Designing a minibinder against PTS sugar transporter subunit IIB

Target, PTS sugar transporter subunit IIB: MKKLLVMCGSGIATSTVVMGKVKAWVAENGYTDKVQLFQSKIAEEINHIDDYDVVISTTVVPDSVKDKVIMGLPLLTGIGTEQLWEEVKKEIEA

Starting binder, 69 residues: SNPAKFVLLMVALVGLDTIAGFKGKEVKSFSDKDIDETIELIKKNFKDYVNSDDDTIRDAIERARKEFF

Predicted structure:
């Protein structure tokens, strides 16, 4: 069971949109029983990022954790989503 | 173009949400200094998405504040 975190700044409309898209993608690609989804704020999670297998952030993150986080802006813009999903799939299957 | 304006709006939304999350305050309560910090964060972190002057970025921030907060 892989742990996937969607990490947002203040937990407002962006987190709902992004989580909805992640849930739909997980179901469409057969990961529903393989991935547990979490939603949290960066302030709560910044020191616990290593507890998750996949982290998607809709907020800017410190340089020290950039290598551990997939930036979620494409899920808001609709541009570059295919590359984002390839990265997510790679981390789920790692 | 229309796609560029939408991308800038989404970048502004992300910038506001980022500053709000780190400061633990609501976007509605942002001071002029908080908005200036949001502009600088956008310029630093989204150069590849946004090649706009400060006034254009500020306009996008104000639109995002009204539409999403």
């Amino acid at each position: 069971m892989k742990k996937l975190l969607v990490m947002c700044g203040s937990g407002i409309a962006t987190s709902t949109v992004v989580m909805g898209k992640v849930k739909a993608w997980v179901a469409e690609n057969g990961y529903t029983d393989k991935v547990q989804l979490f939603q949290s704020k960066i302030a709560e999670e910044i020191n616990h990022i290593d507890d998750y297998d996949v982290v998607i952030s809709t907020t800017v993150v410190p340089d020290s954790v950039k290598d551990k986080v997939i930036m979620g802006l494409p899920l808001l813009t609709g541009i570059g989503t295919e590359q984002l999903w390839e990265e997510v799939k790679k981390e789920i299957e790692a | 173009s229309n796609p560029a304006k939408f991308v800038l709006l989404m970048v502004a939304l992300v910038g506001l949400d980022t500053i709000a999350g780190f400061k633990g305050k609501e976007v509605k309560s942002f001071s002029d200094k908080d908005i200036d910090e949001t502009i600088e964060l956008i310029k630093k972190n989204f150069k590849d998405y946004v090649n706009s002057d400060d006034d254009t970025i500020r306009d996008a921030i104000e639109r995002a504040r009204k539409e999403f907060f």

The site comprises the target's loop from G9 to T14, a second loop from T58 to V60, and a largely nonpolar patch around L73, L76, T77 and I79. The binder lays its first helix across all three, supported by its second helix and the loop that follows. All structures and effects on binding described here come from a prediction model, not from experiments. Each variant is made from the best design so far, called the reference, and compared with it.

What does T18Y, in the binder's first helix, do? The variant is predicted to bind more weakly and is dropped. Binder T18 rests against target V60 and hydrogen-bonds to its backbone. With tyrosine the model finds no reliable placement for the binder, perhaps because the long aromatic side chain does not fit beside this loop.

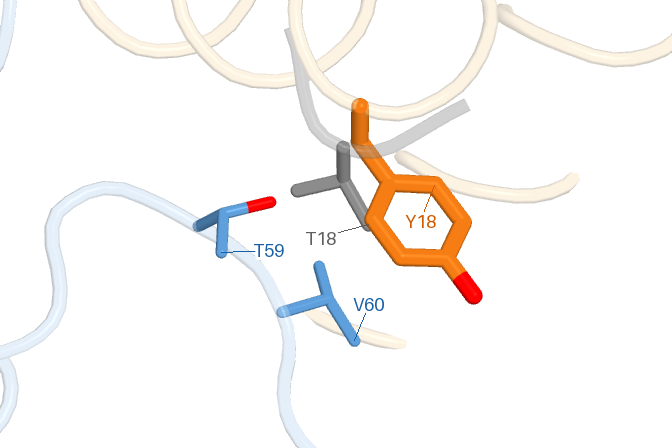
T18Y beside target T59 and V60, with the old side chain in gray, the new one in orange and target residues in blue. These views use one predicted model apiece and draw its polar contacts as dashes; the text goes by what most predictions agree on, which may be fewer bonds.

How do V7T and V14N fare in the same helix? Predicted affinity decreases, so the reference stands. Binder V7 grazes target T77 and I79, while V14 lightly touches the target's T58 to V60 loop, L73 and L76. Polar groups may be costly to bury here, but the new complex is too uncertain to show this.

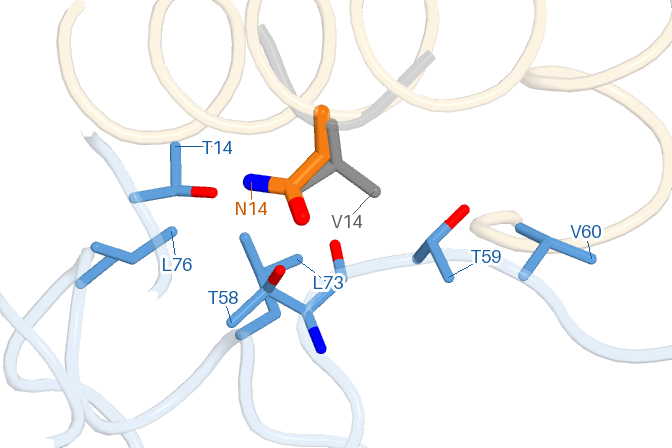
V14N among target T14, T58, T59, V60, L73 and L76.

What if V7T comes with F22Y instead? Predicted binding is about the same, and neither is kept. Binder T7 makes the same light contacts as valine. At binder position 22, packing against target I42 gives way to a hydrogen bond with the V60 backbone, and binder T18 gains one to target T59. These changes may offset each other.

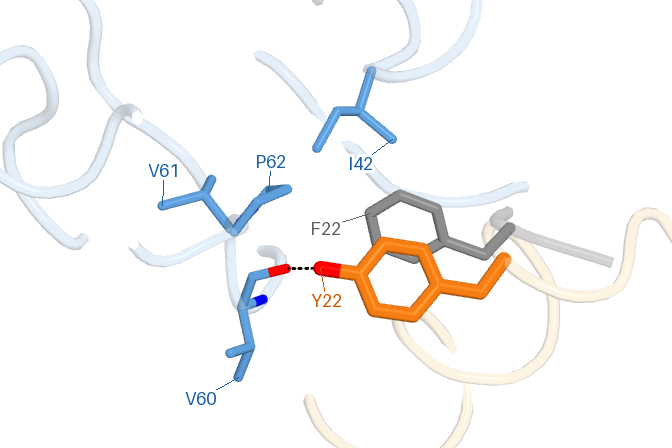
F22Y with target I42, V60, V61 and P62.

What follows from V11S and D17K, both in the first helix? The variant is far less likely to bind, by the model, and is discarded. Binder V11 only brushes target L73, but D17 hydrogen-bonds to target S10 and the backbone of G9 and S10. Loop backbone NH groups often cradle a negative charge, which would make lysine a poor substitute, though no dependable structure emerges to confirm it.

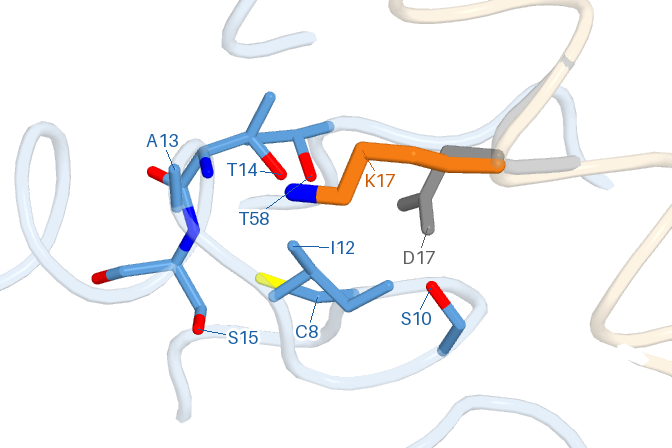
D17K, laid onto the earlier design's pose, near target C8, S10, I12, A13 and T14.

How about D17Q together with N45Y in the second helix? Predicted affinity falls steeply, and the reference stays. Binder D17 sits at target G9 and S10, and binder N45 against target V60, but their replacements cannot be placed with confidence. Glutamine lacks aspartate's charge and tyrosine adds bulk, so either could be responsible.

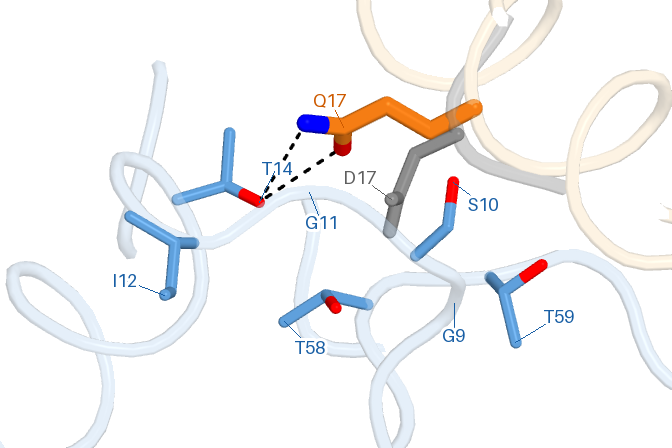
D17Q near target G9, S10, G11, T14 and T59.

What happens with F6H and L13R in the first helix? This variant is predicted to bind more tightly and becomes the reference. Binder H6 still packs against target T77 and adds a hydrogen bond to its backbone. Binder R13 likewise keeps its contact with target T14 and now hydrogen-bonds to it, while binder V7 and V11 settle against target T77 and L73. Adding polar bonds without losing packing plausibly helps, although neither mutation is tested alone.

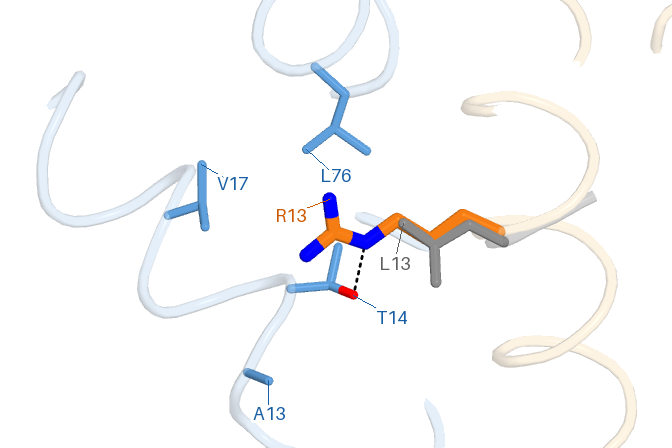
L13R with target A13, T14, V17 and L76.

How does the binder respond to D17P and F22D? It is predicted to bind much worse, and both are rejected. Binder F22 only skims target V60 in the reference, whereas D17 bonds to target G9 and S10. Proline removes the carboxylate and tends to disrupt helices, a likely cause, but the variant's binding geometry is unresolved.

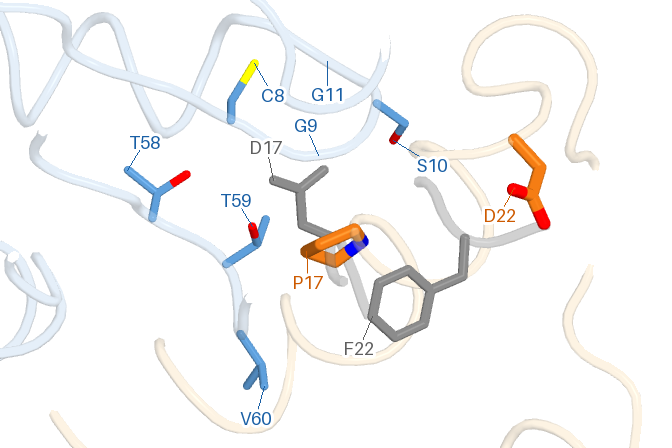
D17P and F22D, laid onto the earlier design's pose, near target C8 to G11 and T58 to V60.

What does V27P do in a binder loop? Predicted affinity is essentially unchanged, and the reference is retained. Neither residue makes lasting contact with the target, and the loop seems to accommodate proline.

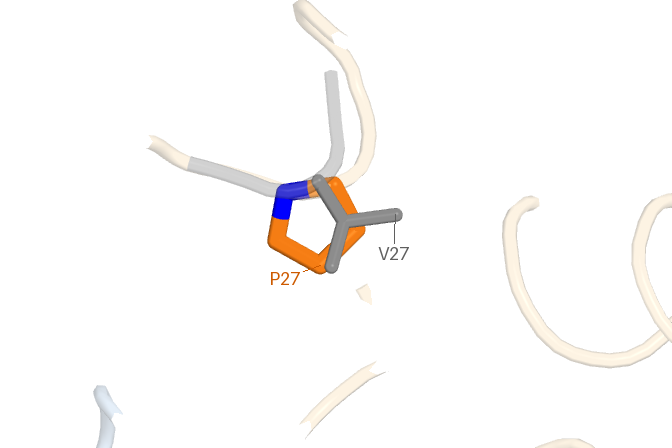
V27P, with no target residue close enough to be drawn.

What comes of T18L and G21T in the first helix? By the model, binding becomes far less likely, so the pair is dropped. Binder T18 bonds to the target's V60 backbone, and G21 lies just within reach of target G9 and S10. Leucine's side chain cannot hydrogen-bond, and threonine may crowd the space glycine leaves. Without a reliable complex, both explanations remain inferences.

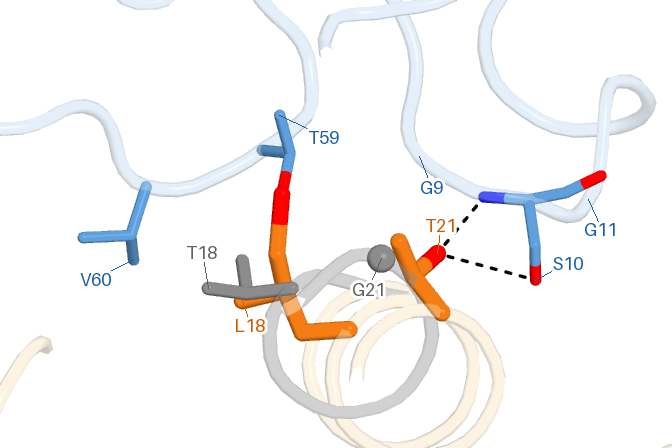
G21T and T18L with target G9, S10, G11, T59 and V60.

And R13L combined with G21S? The variant is predicted to bind more weakly and is not kept. Binder L13 still touches target T14 but loses the hydrogen bond, and binder H6 loses its bond to target T77. New contacts, including binder S21 against target G9 and binder N45 bonding to target K66, apparently do not compensate.

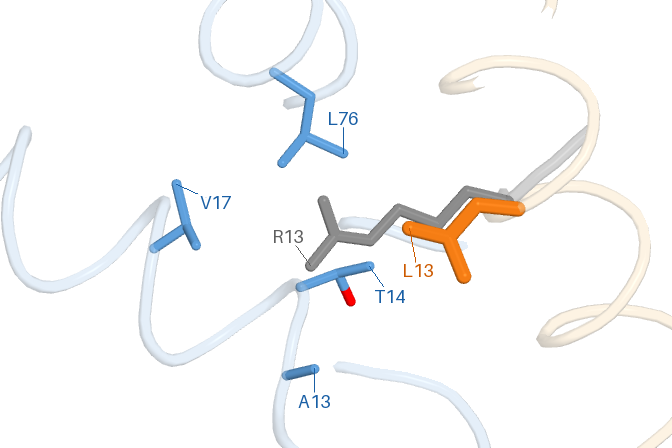
R13L with target A13, T14, V17 and L76.

What is the effect of P3E, early in the first helix, with Y49E, in the loop after the second? Predicted affinity increases, making this the new reference. Binder E3 reaches target I79, where proline had no steady contact, and binder E49 lies against target L73 as tyrosine did. The added contact may help, but the two mutations' contributions cannot be separated.

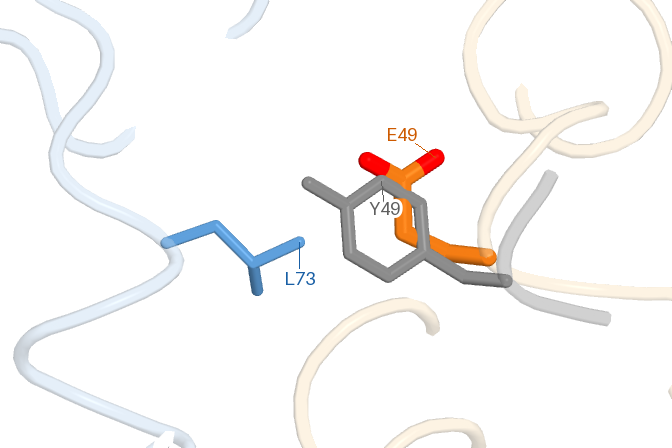
Y49E beside target L73.

How do E26K, in a loop, and N45E, in the second helix, compare with that reference? They leave predicted binding about level and are not adopted. Binder position 26 has no steady target contact either way. Binder E45 stays against target V60 and forms a salt bridge with K66, but also approaches the target's negatively charged D63.

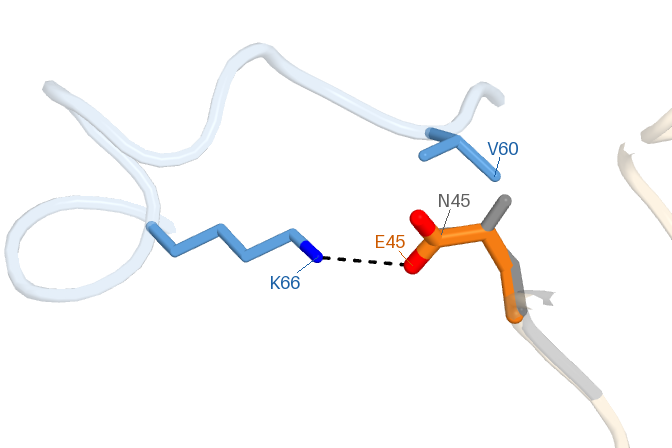
N45E with target V60 and K66.

What does N45E do alone? Again, predicted affinity hardly moves, and the binder keeps N45. The same contacts appear, suggesting that attraction to target K66 is offset by repulsion from D63, and that E26K contributes little.

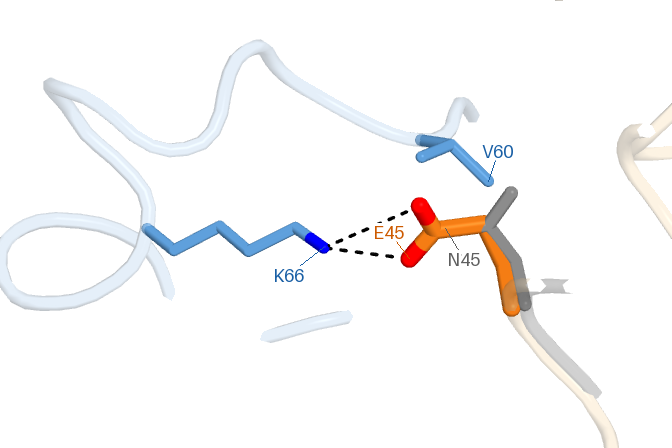
N45E as a single mutation, with target V60 and K66.

What happens when the first helix takes T18H? The variant is predicted to bind better and replaces the reference. Binder H18 preserves the packing and backbone hydrogen bond at target V60 and adds a bond to T59. Binder D17 engages target S10 more closely, while binder R13 gains packing with target A13 and loses its bond to T14. Histidine, smaller than tyrosine and more polar than leucine, may have the shape and chemistry to bridge this loop.

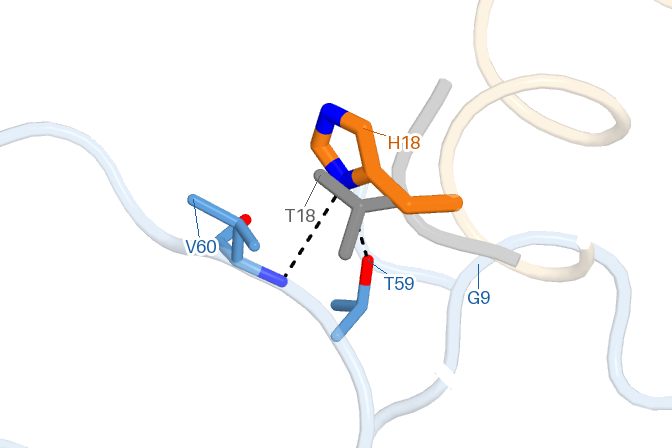
T18H with target G9, T59 and V60.

How do V7A and E49Q turn out? Predicted affinity decreases sharply, and neither is carried forward. Binder A7 packs against target T77 and I79, and binder Q49 hydrogen-bonds to both. Meanwhile binder E3 leaves target I79, and binder H6 and R13 lose bonds to the backbone of target T77 and A13. With gains as well as losses, the contacts do not readily explain so large a drop.

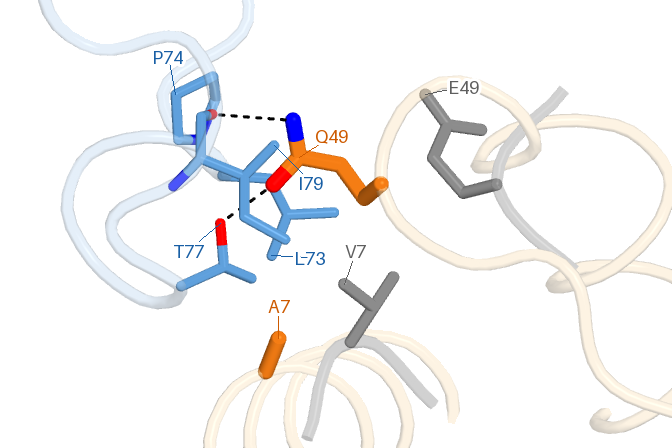
E49Q and V7A with target L73, P74, T77 and I79.

What about S29D, in a binder loop? The variant is predicted to bind worse, so serine stays. Neither residue steadily touches the target. The contacts of binder R13 and D17 rearrange, with R13 leaving target A13, which suggests an indirect effect of unclear origin.

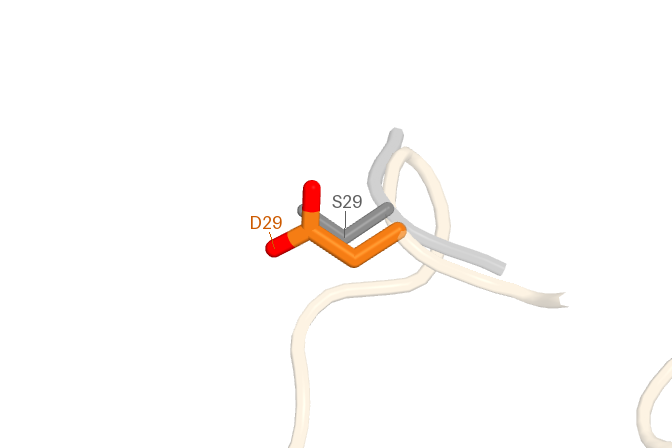
S29D, with no target residue near enough to show.

What do V14S and A20I do in the first helix? The model makes this variant much less likely to bind, and the reference holds. Both positions previously made only light contact. Binder S14 now hydrogen-bonds to target T58 and T59, and binder I20 presses on target S10. However, binder H18 loses its bond to target T59, and binder D17 its bond to target G11, so the new contacts may displace more valuable ones.

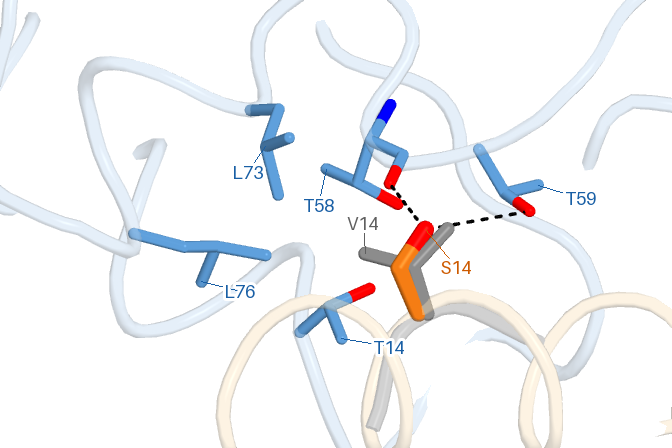
V14S among target T14, T58, T59, L73 and L76.

The best design carries P3E, F6H, L13R, T18H and Y49E. It has a confidently modelled interface and is predicted to bind far more tightly than the start.

Its sequence is: SNEAKHVLLMVARVGLDHIAGFKGKEVKSFSDKDIDETIELIKKNFKDEVNSDDDTIRDAIERARKEFF

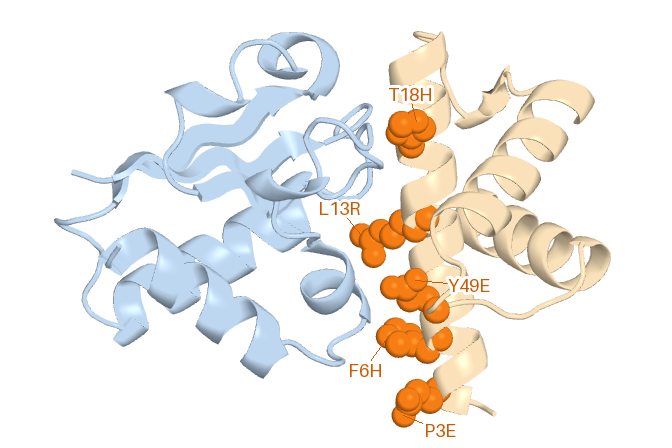
The whole final complex, with the target in pale blue, the binder in pale orange and side chains that differ from the start as orange spheres.

The predictions favor a helix that offers polar groups to the target's loops. Binder position 17 is best served by aspartate, which bonds to target G9, S10, G11 and T14. Histidine at binder position 18, bridging target T59 and V60, is the one gain traced to a single mutation. Binder H6 and R13 are favored as a pair, combining packing with bonds to the target backbone, and E3 and E49 are favored together at the edge of the nonpolar patch. Binder M10, V11, L41 and F46 supply hydrophobic packing against target V60, L73, L76 and T77.

The predictions argue against tyrosine at binder position 18 and aspartate at 29. On the less direct evidence of paired mutations, they also discourage replacing D17, making V14 polar, enlarging A20 or G21, and combining V7A with E49Q. Extra contacts alone do not raise predicted affinity, and they appear most useful when the bonds made by binder D17 and H18 stay intact.